Target, a HicB family antitoxin from Pseudomonadota: MNTFEYAVALTPDEEGGFVVTCRDLPQLVTQGEDVADALREAADAMDEVFAAYMKGRLSFPIPSRVRAGEYPVSPPAETVAKAALYVAMREADISNVQLAARLGVDEKEVRRLLDPHYASKLPRIAQAVAALGKRLVISLDAATLESAKPPVSKARRVVRV

Starting design, an 84-residue minibinder: MKLKFDKVEIKELKQLGENYYELILRVKSGDNIFFVIVRYRIISKKDGKQKLRLIMLEYDPRIDPIDAFKQFKKLARKKIKELQ

Predicted complex (target, then binder):
């Protein structure tokens, strides 16, 4: 299962801020003024990298483990859903035309579903994934700009305010 | 194992859209000569400054992405300024 969440590294830049790189996505190189800005830029740049992967018909790498000093980053959720559809199509060896026929839509609609620069509704993407015998699974995780995740006893959680 | 850049020159520049370009770069590192295809987008910031988003579409895997970003950013900024 691919989460489409990739580890990025931030390297201080001589001009201030950080250069952002990604071991699993060597195409991704960008910059940010501080940590928060760098992670936002990484997510935005991932949109363009994902678009390039799908247009180039490349395989998405399996995300590597996040190392100390690295940050987990994913593109916007809509782009992740489109990448999931793309992977499902590749696994099924189904073309845009063939998927369009299954859905009863124009091939242009399928091209839009696979274009991160075109807004698509999640139910539409999920329907396309379902036509390929797959289902989208959505999960929730802690925000990337972290508080340290202290070890907590199994029997007790931090009291919520 | 990472390449050091002796010379980088723009062989081709194509404008794909407003503030959006594709470049073919010829890179020389010692006896190695290879080409890198990059796309970059100029993003305006609130203070009037611009930042550069770079994506390497084709590259030699021995390239250090930090060195590439620094050098290609400088070259792209200079070339774009010359076109204006």
């Amino acid at each position: 299962m691919n989460t489409f969440e990739y580890a990025v590294a931030l390297t201080p830049d001589e001009e201030g801020g950080f250069v952002v790189t990604c071991r699993d996505l060597p195409q991704l190189v960008t910059q940010g003024e501080d940590v928060a800005d760098a992670l936002r830029e990484a997510a935005d740049a991932m949109d363009e990298v994902f678009a390039a992967y799908m247009k180039g018909r490349l395989s998405f790498p399996i995300p590597s483990r996040v190392r100390a000093g690295e940050y987990p980053v994913s593109p916007p959720a809509e782009t992740v859903a489109k990448a999931a559809l793309y992977v499902a199509m590749r696994e099924a060896d189904i073309s845009n035309v063939q998927l369009a026929a299954r859905l009863g839509v124009d091939e242009k609609e399928v091209r839009r579903l696979l274009d991160p620069h075109y807004a698509s509704k999640l139910p539409r993407i999920a329907q396309a994934v379902a036509a390929l015998g797959k289902r989208l699974v959505i999960s929730l995780d802690a925000a990337t700009l972290e508080s340290a995740k202290p070890p907590v006893s199994k029997a007790r959680r931090v009291v919520r305010v | 194992m990472k390449l050091k850049f002796d010379k980088v020159e723009i062989k081709e520049l194509k404008q794909l859209g407003e503030n959006y370009y594709e470049l073919i770069l010829r890179v020389k590192s010692g006896d190695n000569i290879f080409f890198v295809i990059v796309r970059y987008r100029i993003i305006s910031k609130k203070d009037g400054k611009q930042k550069l988003r770079l994506i390497m579409l084709e590259y030699d895997p021995r390239i250090d992405p930090i060195d590439a970003f620094k050098q290609f950013k400088k070259l792209a900024r200079k070339k774009i300024k010359e076109l204006q």

The target's site centers on a strand carrying Val29, Thr30 and Gln31. On one side lie Val19, Thr21 and the acidic Asp13 and Glu15; on the other, a helical stretch displays Asp37, Glu41, Asp44 and Glu48. The binder pairs its fourth strand with that central strand, flanked by its third strand and its helix.

Each mutant is compared with the reference, the best design so far. All structures and outcomes here are computed, not measured in a lab.

## F69M

Does F69M retain less affinity than the reference?

Prediction: Yes, it retains less. In the binder's helix, Phe69 rests against target Val19, Val29, Thr30 and Gln31. With methionine, no reliable pose emerges, suggesting that a flexible chain cannot replace the broad ring.

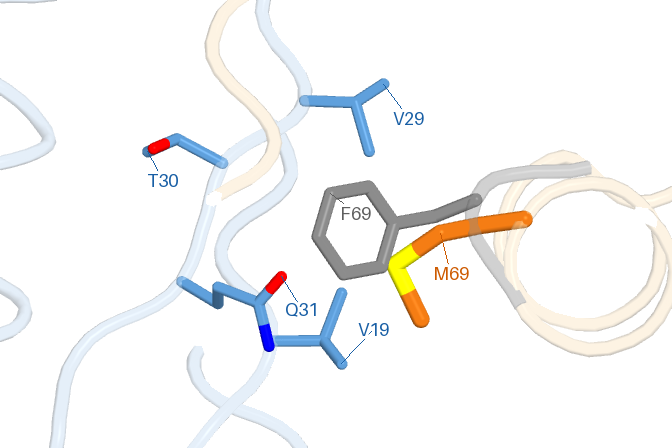
F69M, old side chain gray and new orange, with target Val19, Val29, Thr30 and Gln31 in blue. Throughout, dashed lines are the polar contacts of just the one model drawn; the discussion ignores those that don't recur across predictions.

## I66M

What is the expected effect of I66M on binding?

Prediction: Little or none. Ile66, also in the helix, touches target Thr11, Val19 and Thr21. Methionine keeps only Val19, but the pose shifts and new contacts elsewhere may compensate.

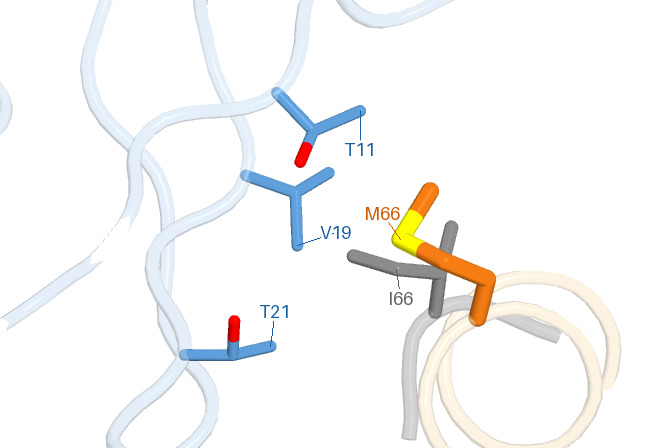
I66M with target Thr11, Val19 and Thr21.

## M56H

True or false: M56H would favor binding.

Prediction: False; it would disfavor binding. Met56, on the binder's fourth strand, forms a backbone hydrogen bond with target Gln27. Histidine could in principle do likewise, yet the mutant cannot be placed with confidence.

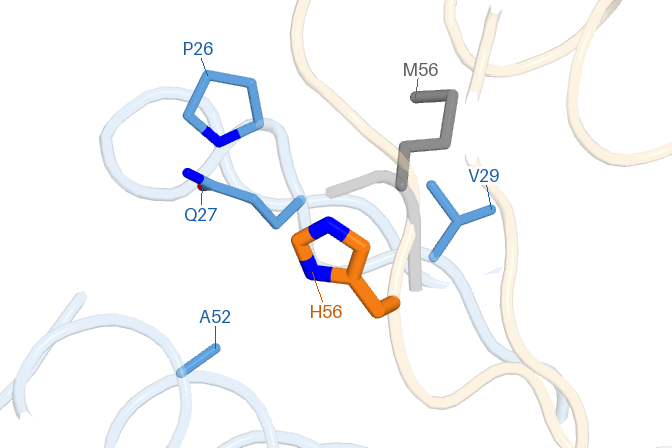
M56H laid onto the reference pose, with target Pro26, Gln27, Val29 and Ala52.

## M56Q

Can M56Q be regarded as beneficial for binding?

Prediction: No, it is detrimental. Glutamine is about as long as methionine but polar, and again the pose is uncertain. Length alone seems insufficient.

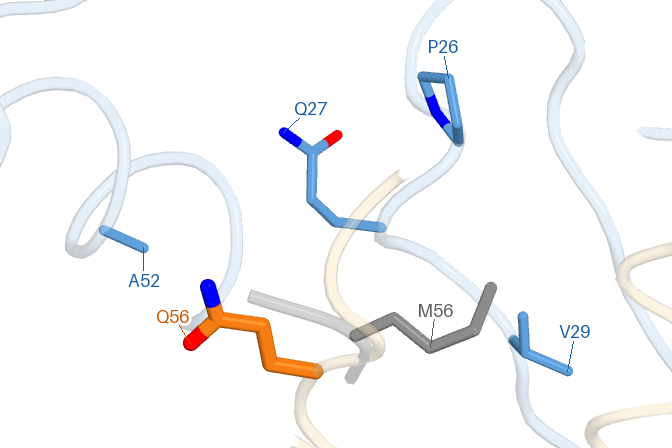
M56Q laid onto the reference pose, with target Pro26, Gln27, Val29 and Ala52.

## M56D

Would skipping M56D mean missing a better binder?

Prediction: No, binding declines sharply. There is no dependable pose to inspect, but aspartate generally suits strands poorly, and its charge may be unwelcome near this acidic target.

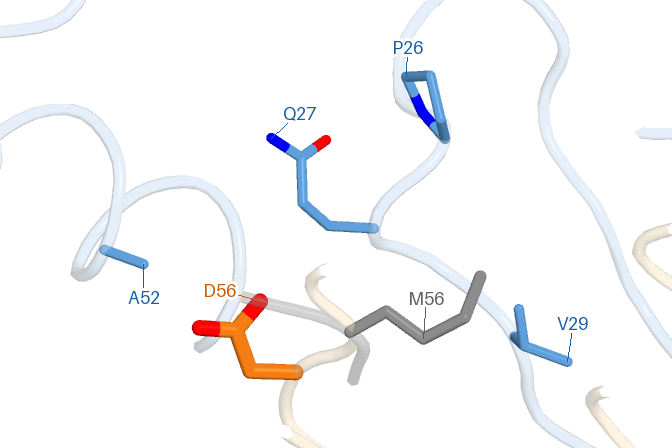
M56D laid onto the reference pose, with target Pro26, Gln27, Val29 and Ala52.

## K73R

Does K73R leave the binder with less affinity?

Prediction: No, it has more. This helix position keeps its salt bridges to target Asp13 and Glu15, and arginine adds packing against Glu15 and a hydrogen bond to Gln31. Its broader charged tip probably reaches more partners. K73R joins the reference.

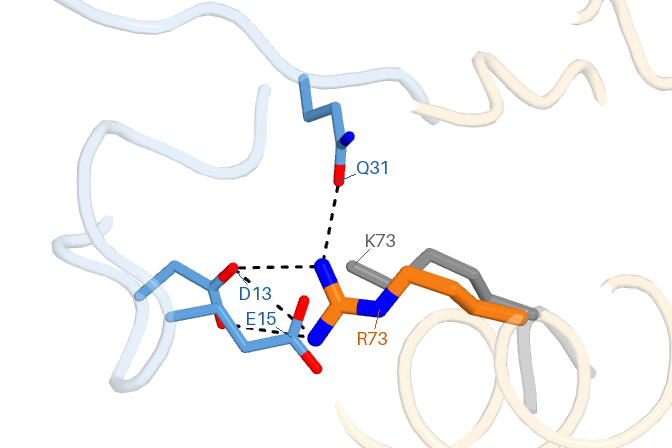
K73R with target Asp13, Glu15 and Gln31.

## Y20F

How is Y20F expected to affect binding?

Prediction: Hardly at all. Tyr20, on the binder's second strand, hydrogen-bonds to target Glu48. Phenylalanine lacks the hydroxyl and only grazes that residue, so the bond looks dispensable.

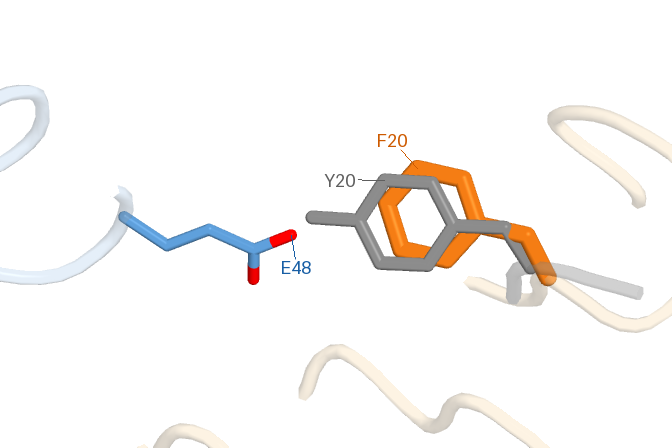
Y20F with target Glu48.

## S44G

True or false: S44G would favor binding.

Prediction: True. Neither residue makes lasting target contact from this third-strand position. However, binder Ile43, Lys46 and Lys51 now settle against target Glu41, Glu33 and Gln31, respectively, while binder Ile55 leaves target Ala45. Glycine's flexibility may let its neighbors adjust. S44G is carried forward.

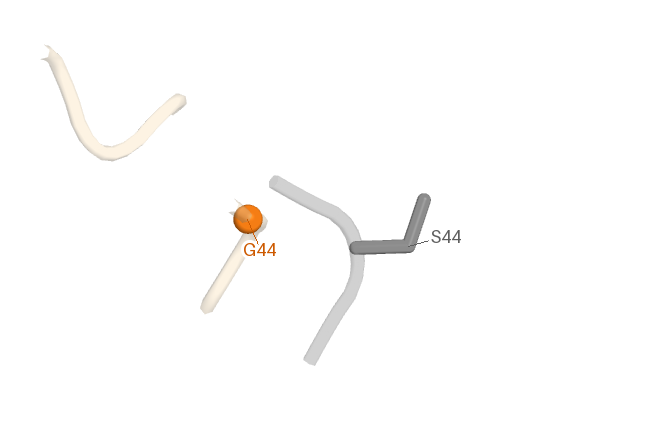
S44G, with no target residue close enough to draw.

## K70Y

Is K70Y beneficial for engaging the target?

Prediction: No, it is inconsequential. From the binder's helix, Lys70 just brushes target Asp13 and Glu14. Tyrosine lies against target Glu14 and Val19 and hydrogen-bonds to the Glu14 backbone. Why this brings no gain is unclear.

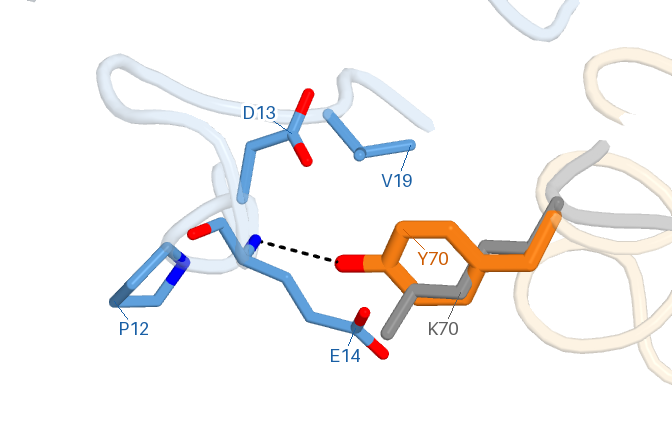
K70Y with target Pro12, Asp13, Glu14 and Val19.

## R53H

Would dropping R53H mean missing a better binder?

Prediction: No, binding declines. Fourth-strand Arg53 lies across target Thr30, Asp44 and Ala45 and forms salt bridges with Glu41 and Glu48. Histidine keeps only Asp44 and Ala45, perhaps for lack of reach.

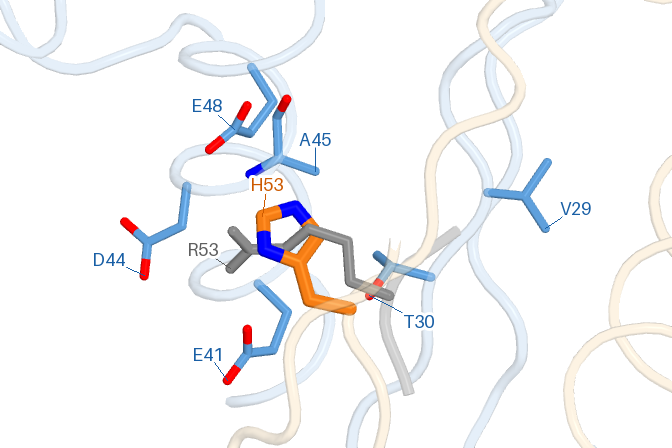
R53H with target Thr30, Glu41, Asp44, Ala45 and Glu48.

## R41K

Does R41K retain less affinity than the reference?

Prediction: Yes, far less. Arg41, on the binder's third strand, forms a salt bridge with target Glu48. Lysine holds no steady contact, and the pose shifts. Positive charge apparently falls short without arginine's length and forked tip.

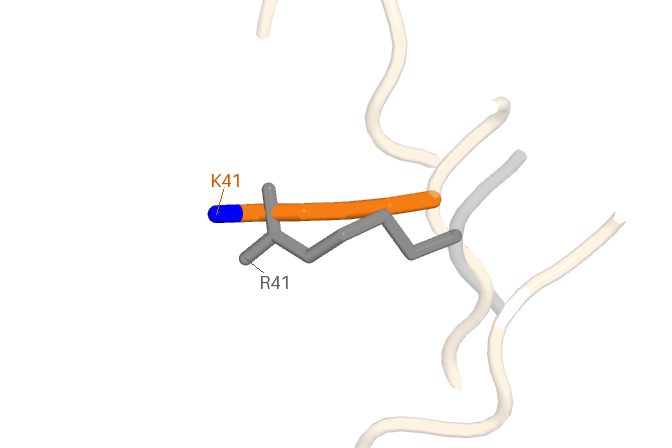
R41K, the old binder laid onto the new pose, with no target residue close enough to draw.

## K51H

What is the expected effect of K51H on binding?

Prediction: Essentially none. Fourth-strand Lys51 touches target Gln31 and forms salt bridges with Glu33 and Asp37. Histidine keeps only Gln31, suggesting those bridges contribute little.

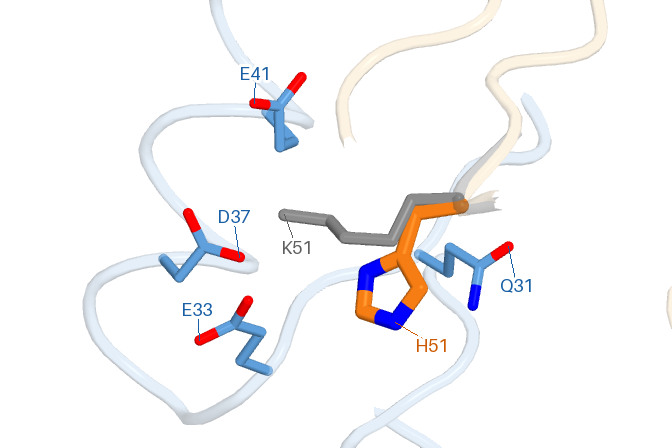
K51H with target Gln31, Glu33, Asp37 and Glu41.

## K51R

True or false: K51R would favor binding.

Prediction: False; binding stays about the same. Arginine lies along target Gln31, Gly32 and Glu33, keeping the Asp37 salt bridge but losing the one to Glu33. The position appears tolerant.

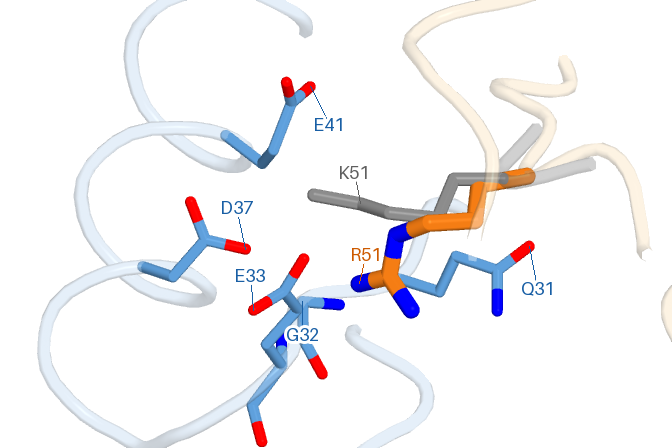
K51R with target Gln31, Gly32, Glu33, Asp37 and Glu41.

## F69I

Can F69I be counted as beneficial for binding?

Prediction: No, it is highly detrimental. Isoleucine still meets target Val19 and Val29 but loses Gln31, and the pose shifts. Taken with methionine, this points to a need for the aromatic ring's size and shape.

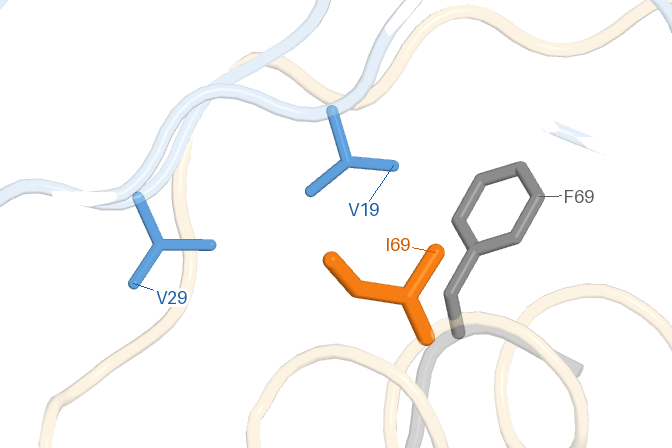
F69I, the old binder laid onto the new pose, with target Val19 and Val29.

## M56R

Would leaving out M56R mean missing a better binder?

Prediction: No, binding falls steeply. Arginine trades the backbone bond to target Gln27 for a salt bridge with Glu48. In the shifted pose, binder Arg41 loses its own bridge to that glutamate, so the new charge may pull the interface out of alignment.

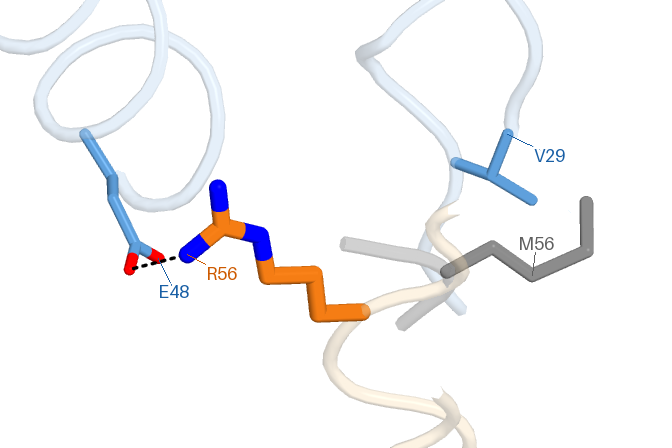
M56R, the old binder laid onto the new pose, with target Val29 and Glu48.

## R53M

Does R53M leave the binder with less affinity?

Prediction: No, it retains about the same. Methionine gives up both of arginine's salt bridges but rests against target Thr30, Ala45 and Glu48. Since histidine loses Thr30 and Glu48, reach and packing seem to matter more here than charge.

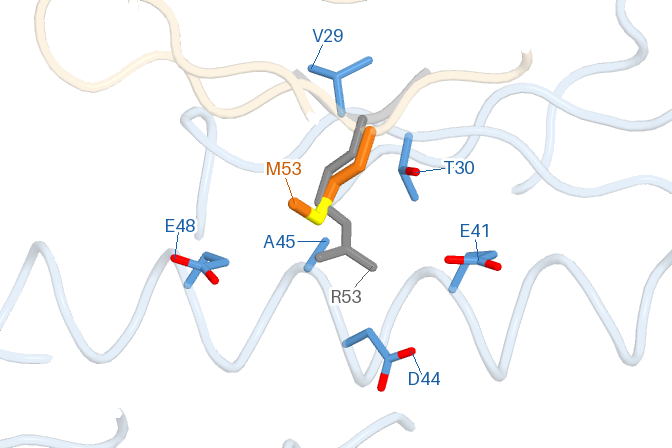
R53M with target Thr30, Glu41, Asp44, Ala45 and Glu48.

## I43N

What should we expect I43N to do to binding?

Prediction: Diminish it. Third-strand Ile43 leans on target Glu41, whereas asparagine finds no lasting contact. Isoleucine's nonpolar, branched shape probably suits both the strand and the glutamate's carbon stem.

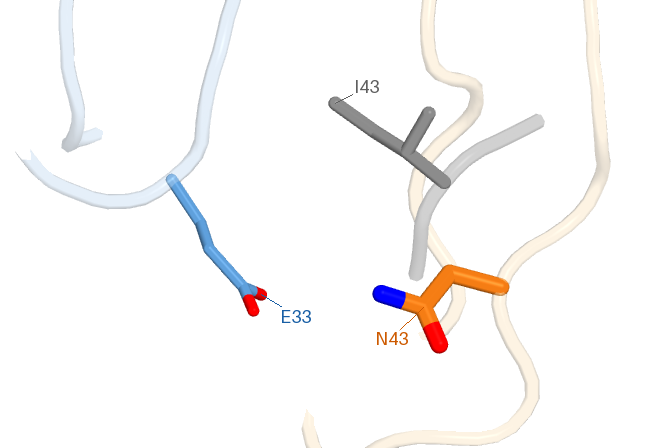
I43N, the old binder laid onto the new pose, with target Glu33.

## L52E

True or false: L52E would favor binding.

Prediction: True, and strongly. Fourth-strand Leu52 hydrogen-bonds through its backbone to target Thr30 and Gln31. Glutamate concentrates on Gln31, adding a backbone-to-backbone bond, while binder Arg53 gains hydrogen bonds to target Thr30 and the Glu41 backbone. Better strand pairing may outweigh the like charge of nearby target Glu15, though the contacts do not show why glutamate encourages it. L52E is kept.

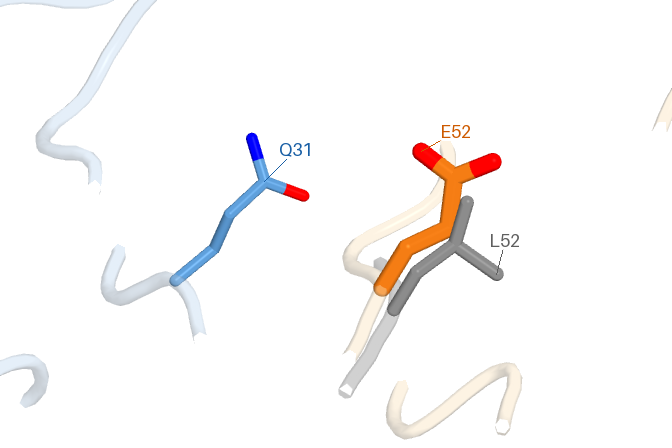
L52E with target Gln31.

## The best design

The top-ranked design combines S44G, L52E and K73R. It has a confidently modelled interface and is predicted to bind far better than the start.

Its sequence: MKLKFDKVEIKELKQLGENYYELILRVKSGDNIFFVIVRYRIIGKKDGKQKERLIMLEYDPRIDPIDAFKQFRKLARKKIKELQ

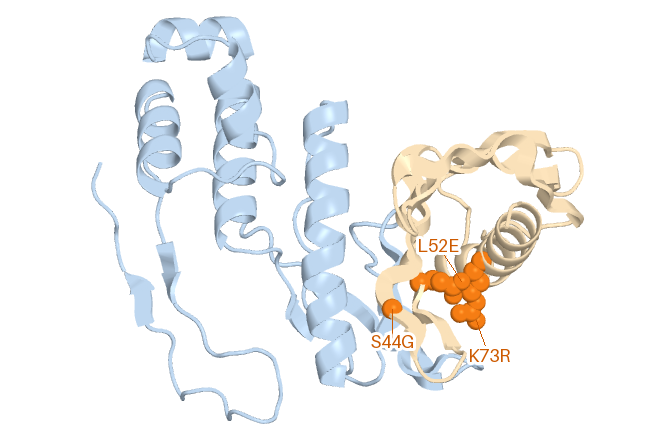
The final complex, target pale blue and binder pale orange, with side chains that differ from the start as orange spheres.

## What this target wants

The predictions favor a binder strand whose positions 52, 54 and 56 pair with the backbone of target Gln31, Val29 and Gln27. Along it, they prefer glutamate to leucine at 52, a long side chain such as arginine or methionine at 53, and methionine at 56.

In the binder's helix, they favor aromatic Phe69 over the target's valines and Arg73 beside target Asp13 and Glu15. On its third strand, they favor Arg41 reaching target Glu48, nonpolar Ile43 and glycine at 44. Binder positions 20, 51, 66 and 70 tolerate the changes tried.

The predictions argue against polar or charged residues at 56, methionine or isoleucine at 69, histidine at 53, asparagine at 43 and lysine at 41. Acidic as this site is, it appears to reward side-chain shape and backbone pairing more than positive charge alone.